# Minibinder design against a DUF4326 domain-containing protein

Target sequence: MKPDITVVNKHHKAVGEYIGRGSPLGNPIPINNEIGDTRTVVIAKYKVWLDQKIADEDPVVCNELNRLAHIVMQDKPLRLVCYCKPQACHGDVIRAVLLKALKDLK

Starting binder: QLRVRFSSSSSEADIAAAVAIALAESGVSSEERRDFRELTRGISAEEFEREAREIFDEEEAEAVVRLFRLLRQ

In silico complex, binder last:
Amino acid sequence: MKPDITVVNKHHKAVGEYIGRGSPLGNPIPINNEIGDTRTVVIAKYKVWLDQKIADEDPVVCNELNRLAHIVMQDKPLRLVCYCKPQACHGDVIRAVLLKALKDLK
Amino acid sequence: QLRVRFSSSSSEADIAAAVAIALAESGVSSEERRDFRELTRGISAEEFEREAREIFDEEEAEAVVRLFRLLRQ
Repeated sequence: MKPDITVVNKHHKAVGEYIGRGSPLGNPIPINNEIGDTRTVVIAKYKVWLDQKIADEDPVVCNELNRLAHIVMQDKPLRLVCYCKPQACHGDVIRAVLLKALKDLK
Repeated sequence: QLRVRFSSSSSEADIAAAVAIALAESGVSSEERRDFRELTRGISAEEFEREAREIFDEEEAEAVVRLFRLLRQ
């Protein structure tokens, strides 16, 4: 059975789990800021940030990742709701992290 | 309550796979391609494919590997 995890834009009638600013997994790195970083750089920096939070066993980040993983483990669709789609965003990183963790559980 | 453990892999290939899947859904600008080439300079296609298959199913893994090769040309 294939995990059902999709990143969706909140403006597209999205019902799901919010991952934008103000949420535990919100991207602390400004995507549209004045530093001029491309999506490649911002997403890479987000991945490094997330990996560090996991390594530190940060309870805010890790509890939320666990909560999301359990939705998928119940064979429920998980919709990661953000404002950035169709542009690439941190939600794609969260999806990848969850997919890898669920494969490791098998 | 079962507690899921998450890998904190920081390998260059793992980071590159996360970026590649994010970029796969839209067009990639020249600046984004340049930065991707720099990000992945030390990563072989074989190494990237191995990491991508640990994360994604066969279909998605093949798609991101194709994107990796395209952006690295």

All structures and binding effects described here are computed, not measured.

## p.Phe6Tyr/p.Glu32Asp/p.Leu39Thr

The binder with p.Phe6Tyr/p.Glu32Asp/p.Leu39Thr is predicted to be a far weaker hit than the starting baseline. Binder Phe6 sits on a loop against a largely nonpolar target patch that includes Ile54, Leu65, Val97 and Leu98. Tyrosine adds hydrogen bonds there but loses Leu98, and its hydroxyl may be costly to bury. In binder helix 2, Asp32 retains only the salt bridge to target Arg39, and Thr39 merely grazes target Ala44. Any of these changes could contribute.

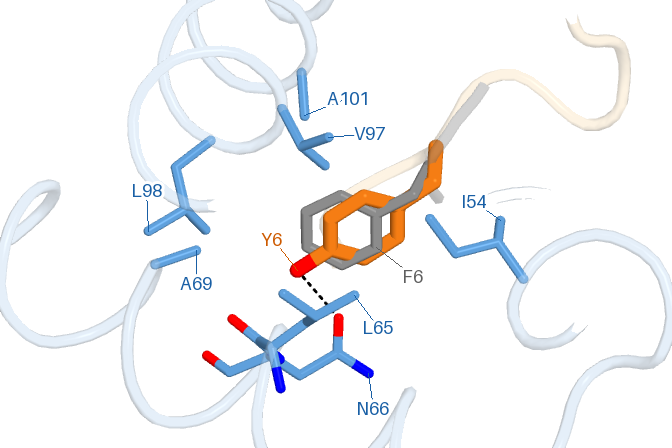
p.Phe6Tyr near target Ile54, Leu65, Asn66 and Leu98, with the old side chain gray, the new one orange and target residues blue. In every panel, a dashed line is a polar contact in that particular model; a bond that most other predictions lack is treated as absent in the text.

## p.Phe36Arg/p.Glu54Lys

Modelling suggests that p.Phe36Arg/p.Glu54Lys severely hinders recognition of the target, leaving no reliable bound structure. Both original residues make only marginal contact, Phe36 with target Thr40 and Glu54 with target Lys100 and Lys103. Those lysines might repel a new positive charge, but the contacts do not explain so large a loss.

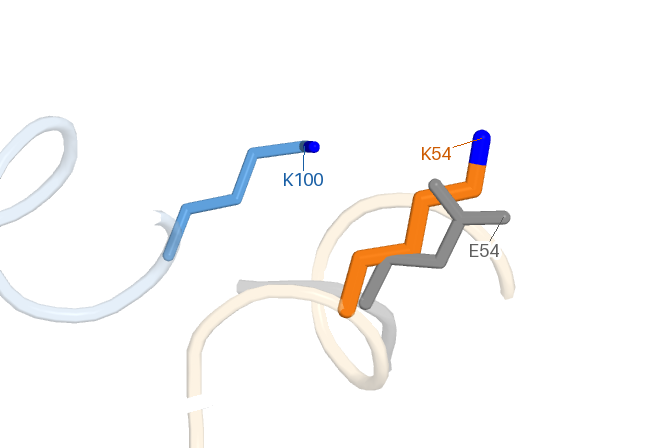
p.Glu54Lys beside target Lys100.

## p.Ala22Lys/p.Phe56Thr

p.Ala22Lys/p.Phe56Thr is expected to lower affinity sharply, and the binder cannot be placed with confidence. In the baseline, Ala22 of helix 1 lies against target Ile43 and Asp92, while loop residue Phe56 rests on target Leu99. Lysine may be too long for the first site despite the nearby acid, and threonine offers the second less nonpolar surface.

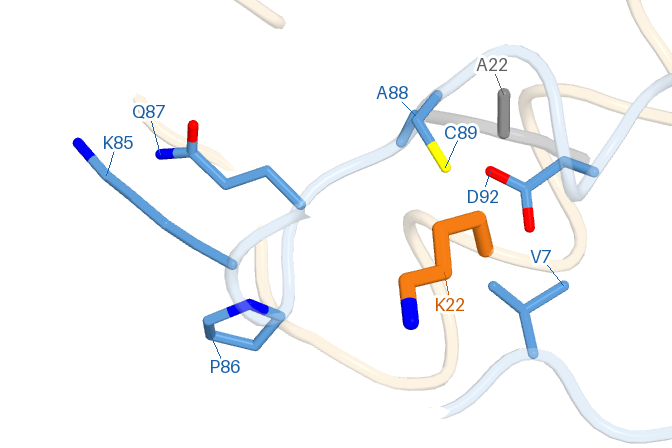
p.Ala22Lys near target Lys85, Ala88 and Asp92.

## p.Val4Ala/p.Ile21Leu/p.Glu60Asp

The complex bearing p.Val4Ala/p.Ile21Leu/p.Glu60Asp is likely looser than the baseline complex. Binder Val4 touches target Ala69 and Leu105 and hydrogen-bonds through its backbone to target Asn66, whereas alanine holds no lasting contact. Binder Leu21 gains target Ala96, and Asp60 preserves the salt bridge to target Arg95, so a loosened N-terminal loop is the most plausible cause.

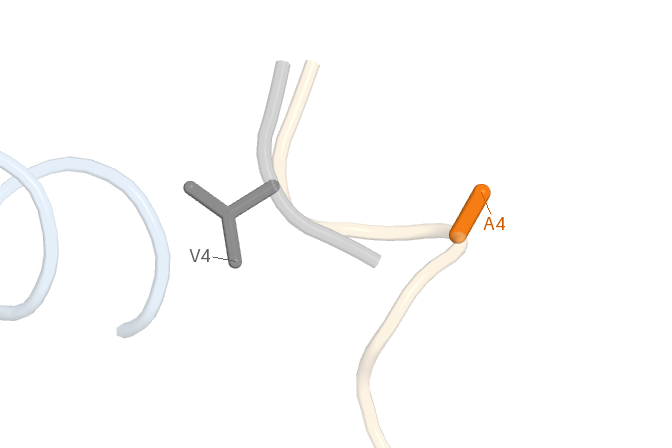
p.Val4Ala, with the old binder overlaid on the new pose and no target residue near enough to draw.

## p.Ile15Tyr/p.Arg53Lys/p.Glu60Gln

p.Ile15Tyr/p.Arg53Lys/p.Glu60Gln gives a much worse predicted binder, with no dependable pose. Binder Ile15 meets target Ala44, where a tyrosine ring may crowd the helices, and neutral Gln60 cannot reproduce the salt bridge to target Arg95. Binder Arg53 bonds to target Lys103 through its backbone, which lysine could in principle also do.

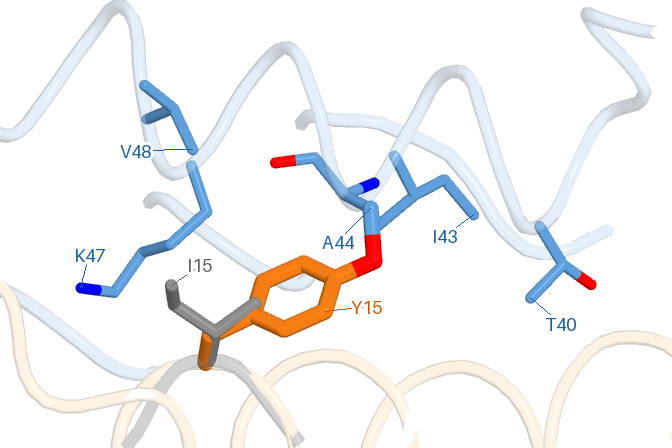
p.Ile15Tyr facing target Ala44, Lys47 and Val48.

## p.Leu23Phe/p.Glu54Gln

The binder with p.Leu23Phe/p.Glu54Gln is predicted to be a stronger hit than the baseline. Leu23 only brushes target Thr40, while the larger phenylalanine settles against it. In binder helix 3, Gln54 turns a marginal contact with target Lys100 into a hydrogen bond. Either could account for the gain, and both mutations enter the baseline.

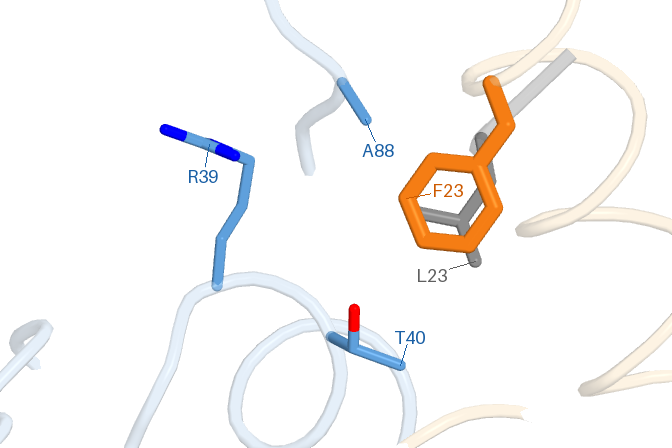
p.Leu23Phe near target Arg39, Thr40 and Ala88.

## p.Arg3Leu/p.Val19Ala/p.Ile55Val

The model suggests that p.Arg3Leu/p.Val19Ala/p.Ile55Val greatly impairs recognition relative to the new baseline. Leucine cannot make the hydrogen bond from binder Arg3 to target Asn63, and Ala19 no longer reaches target Ile43. Val55 keeps the isoleucine's contacts with target Ala96 and Lys100, which makes the other two mutations the likelier causes.

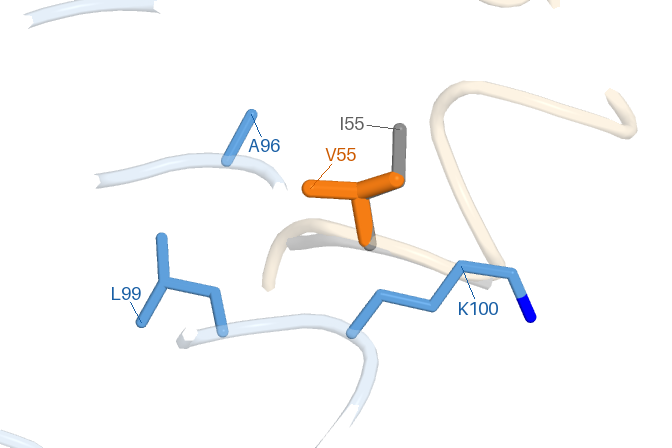
p.Ile55Val beside target Ala96, Leu99 and Lys100.

## p.Ser9Asp/p.Ser10Thr/p.Ile15Thr

p.Ser9Asp/p.Ser10Thr/p.Ile15Thr is expected to lower affinity. The hydrogen bond from binder Ser10 to target Asp51 disappears, and Asp9 brings a possibly unfavorable negative charge near the same acid. Smaller and more polar than isoleucine, binder Thr15 keeps target Ala44 but gives up Val48.

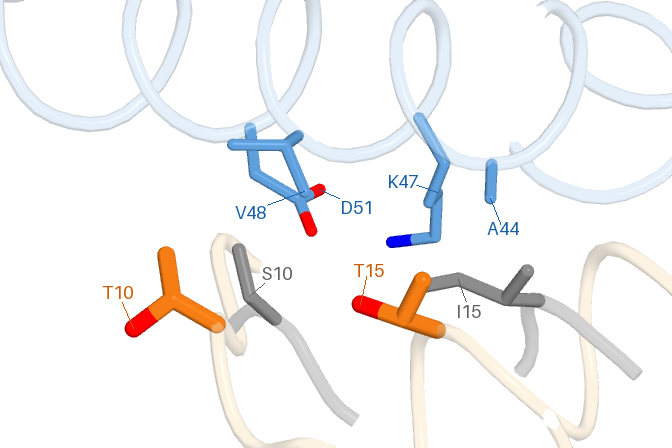
p.Ile15Thr and p.Ser10Thr with target Ala44, Lys47, Val48 and Asp51.

## p.Phe23Leu/p.Ser26Leu/p.Glu60Gln

With p.Phe23Leu/p.Ser26Leu/p.Glu60Gln, the complex is likely far looser than with the baseline, and its arrangement is uncertain. The design removes the ring that meets target Thr40 and the charge that pairs with target Arg95. It also puts a bulkier residue beside the target's Pro86–Ala88 loop, where room may be limited.

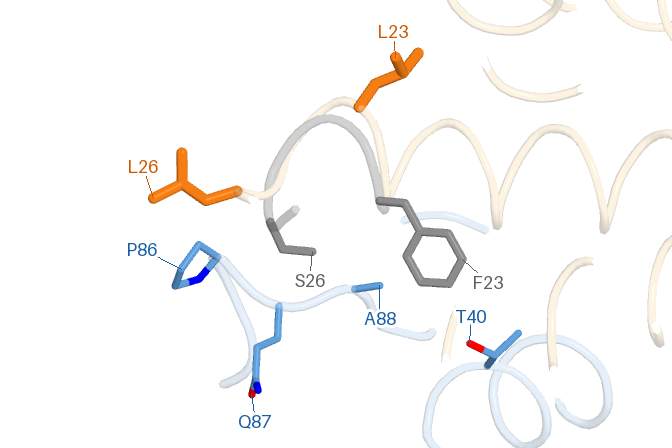
p.Ser26Leu and p.Phe23Leu, overlaid on the earlier design's pose, near target Thr40, Pro86, Gln87 and Ala88.

## p.Glu25Asn/p.Glu32Leu/p.Asp57Glu

p.Glu25Asn/p.Glu32Leu/p.Asp57Glu brings essentially no change in predicted binding. Binder position 32 trades its salt bridge with target Arg39 for packing against target Thr40, and position 25 stays unengaged. The links from binder positions 57 and 54 to target Lys2 and Lys100 lapse, while binder Glu31 gains target Thr38. New packing may offset the polar losses. The mutations are not carried forward.

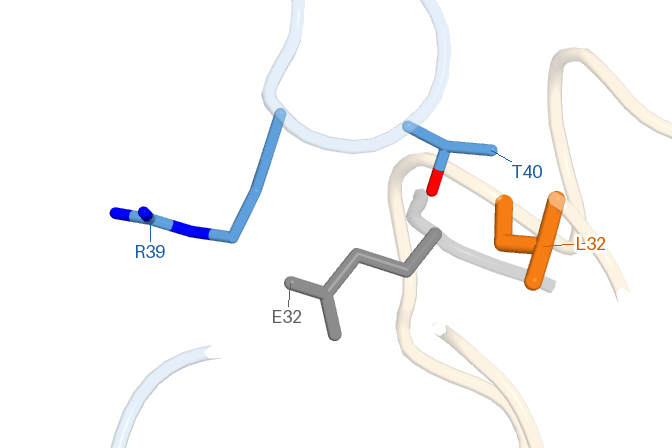
p.Glu32Leu beside target Arg39 and Thr40.

## p.Val4Ser/p.Ser8Asn/p.Ile55Phe

The binder with p.Val4Ser/p.Ser8Asn/p.Ile55Phe is computed to be a far weaker hit, without a trustworthy pose. Serine is probably a poor substitute for Val4 against nonpolar target Ala69 and Leu105. The other mutations may overfill sites that already touch, at target Ile54 and Ala55 for binder Ser8 and at target Ala96 and Lys100 for binder Ile55.

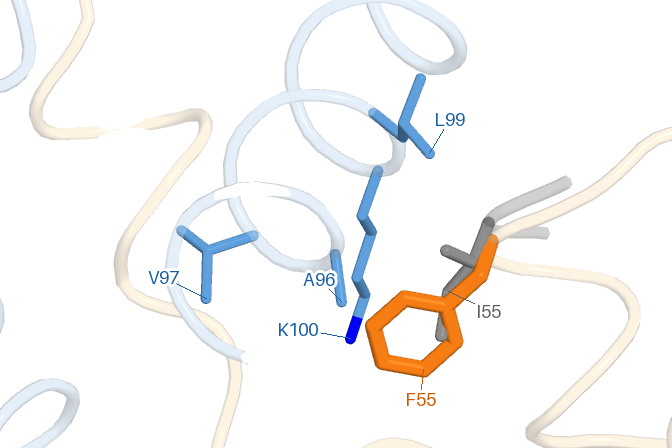
p.Ile55Phe near target Ala96, Val97, Leu99 and Lys100.

## p.Ile21Val/p.Glu32Met/p.Phe36Met

Modelling indicates that p.Ile21Val/p.Glu32Met/p.Phe36Met strongly hinders recognition. Binder Met32 loses the salt bridge to target Arg39 and, unlike the earlier leucine, only skims target Thr40. Met36 does pack there, Val21 makes little contact, and binder Gln54 loses its bond to target Lys100. These shifts only partly explain the size of the drop.

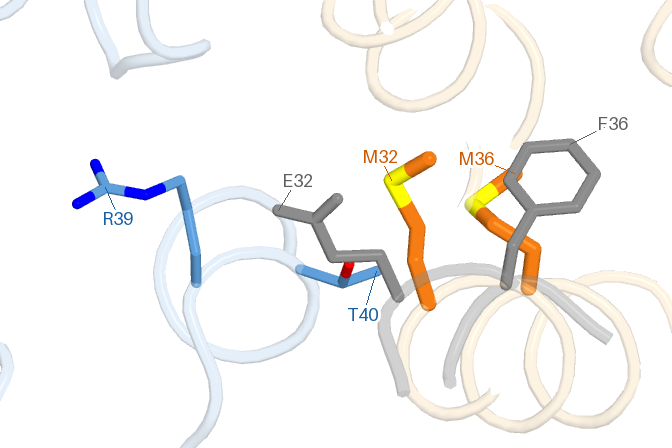
p.Glu32Met and p.Phe36Met beside target Arg39 and Thr40.

## p.Ala22Leu/p.Glu60Tyr

p.Ala22Leu/p.Glu60Tyr is expected to reduce affinity greatly. Binder Leu22 contacts target Ile43 and Ala88 instead of Asp92, and its neighbor Phe23 comes off target Thr40, suggesting that the added bulk unseats helix 1. Tyr60 also forfeits the salt bridge to target Arg95, so the two effects cannot be separated.

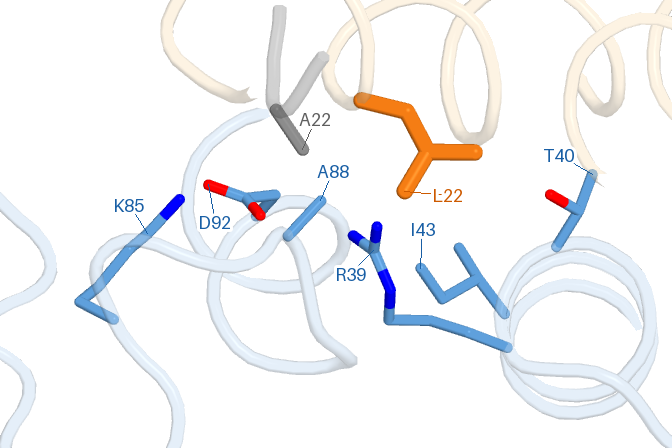
p.Ala22Leu among target Thr40, Ile43, Ala88 and Asp92.

## p.Asp14Glu/p.Glu25Lys/p.Phe56Leu

The complex bearing p.Asp14Glu/p.Glu25Lys/p.Phe56Leu is predicted to be tighter than the baseline complex. Binder Glu14, one carbon longer than aspartate, forms a salt bridge with target Lys100 that the baseline lacks. Leu56 loses target Leu99 but keeps the backbone bond to target Lys103, and Lys25 sits near the like charge of target Arg95. The salt bridge, along with new packing at target Thr38 and Gln87, may outweigh these apparent costs. All three mutations join the baseline.

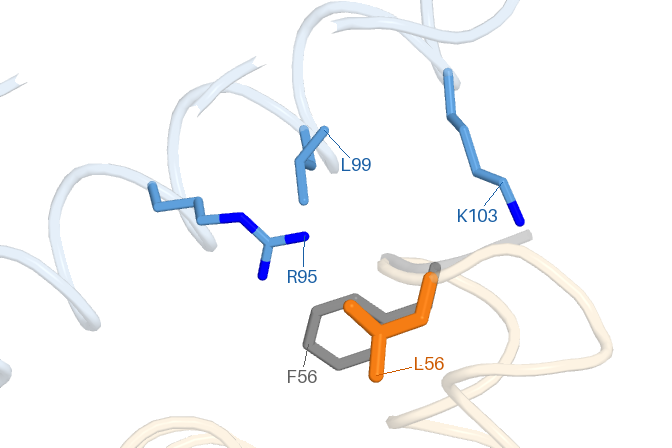
p.Phe56Leu near target Arg95, Leu99 and Lys103.

## p.Val4Ala/p.Phe6Leu/p.Phe23Met

p.Val4Ala/p.Phe6Leu/p.Phe23Met yields a far worse binder in the prediction. Ala4 again disengages, Leu6 reaches only target Ile54 and Ala101, and nearby binder loop residues lose hydrogen bonds to target His70 and Asn63. Met23 surrenders the ring's packing against target Arg39, Thr40, Ile43 and Ala88. Reduced nonpolar contact at both sites probably contributes.

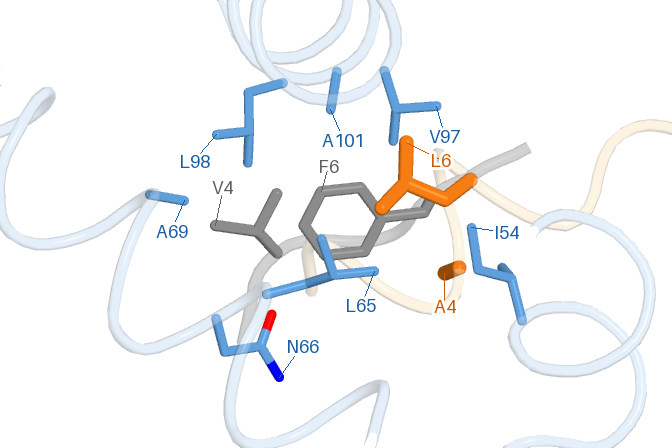
p.Phe6Leu and p.Val4Ala with target Ile54, Asn66, Ala69, Leu98 and Ala101.

## p.Glu12Pro/p.Ala18Ile/p.Glu31Arg

The binder with p.Glu12Pro/p.Ala18Ile/p.Glu31Arg is predicted to be a stronger hit than the baseline. Ala18 touches only target Lys47, whereas isoleucine also reaches target Ile43, Asp92, Val93 and Ala96, apparently filling a gap between two helices. Binder Arg31 newly engages target Thr38 and hydrogen-bonds to the backbone of target Gly36, while Pro12 makes no steady contact. Binder Ser9 and Glu14 gain target Lys47, although positions 19, 22 and 23 shed some packing. Ile18 is a plausible contributor but is not tested alone. All three mutations are kept.

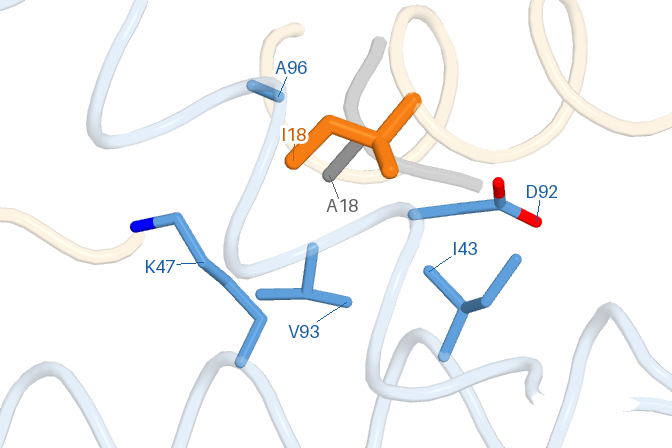
p.Ala18Ile among target Ile43, Lys47, Asp92, Val93 and Ala96.

## The combined mutations

The best design carries p.Glu12Pro/p.Asp14Glu/p.Ala18Ile/p.Leu23Phe/p.Glu25Lys/p.Glu31Arg/p.Glu54Gln/p.Phe56Leu. It is predicted to bind far better than the starting binder, and its interface is modelled with confidence.

Final binder: QLRVRFSSSSSPAEIAAIVAIAFAKSGVSSRERRDFRELTRGISAEEFEREARQILDEEEAEAVVRLFRLLRQ

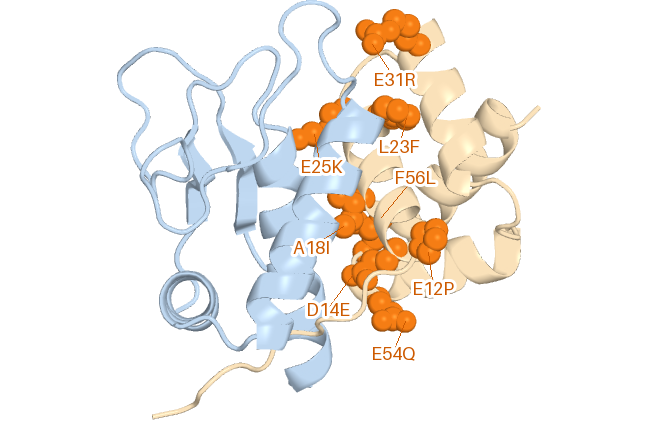
The whole final complex, with the target pale blue, the binder pale orange and side chains that differ from the start as orange spheres.

## What this target wants from a binder

Because every design changes several residues, preferences at single positions are inferences. The predictions favor an N-terminal loop with nonpolar anchors: binder Phe6 in the patch around target Ile54, Leu65 and Leu98, and binder Val4 against target Ala69. Binder Arg3 and Ser10 support them with hydrogen bonds to target Asn63 and Asp51.

Along binder helix 1, they favor nonpolar side chains matched to the available space. That means branched residues at 15, 18 and 19, with Ile18 spanning two target helices, a small alanine at 22, and phenylalanine at 23 beside target Arg39. In binder helix 3, Ile55 covers target Ala96 and Leu99.

Around this core, the favored residues are polar partners. Binder Glu14 pairs with target Lys47 and Lys100, Gln54 with target Lys100, and Arg31 with the backbone of target Gly36. Binder Lys25 pairs with target Asp92 in the final model. Binder Glu32 bridges to target Arg39, although leucine is tolerated there in one combination.

The predictions argue against shrinking binder Val4, replacing Phe6 or Phe23, enlarging Ala22, or moving away from isoleucine at 15 and 55. Binder Glu60, which pairs with target Arg95 or Lys2 depending on the design, also appears worth keeping, since every design that changes it is predicted to bind less well.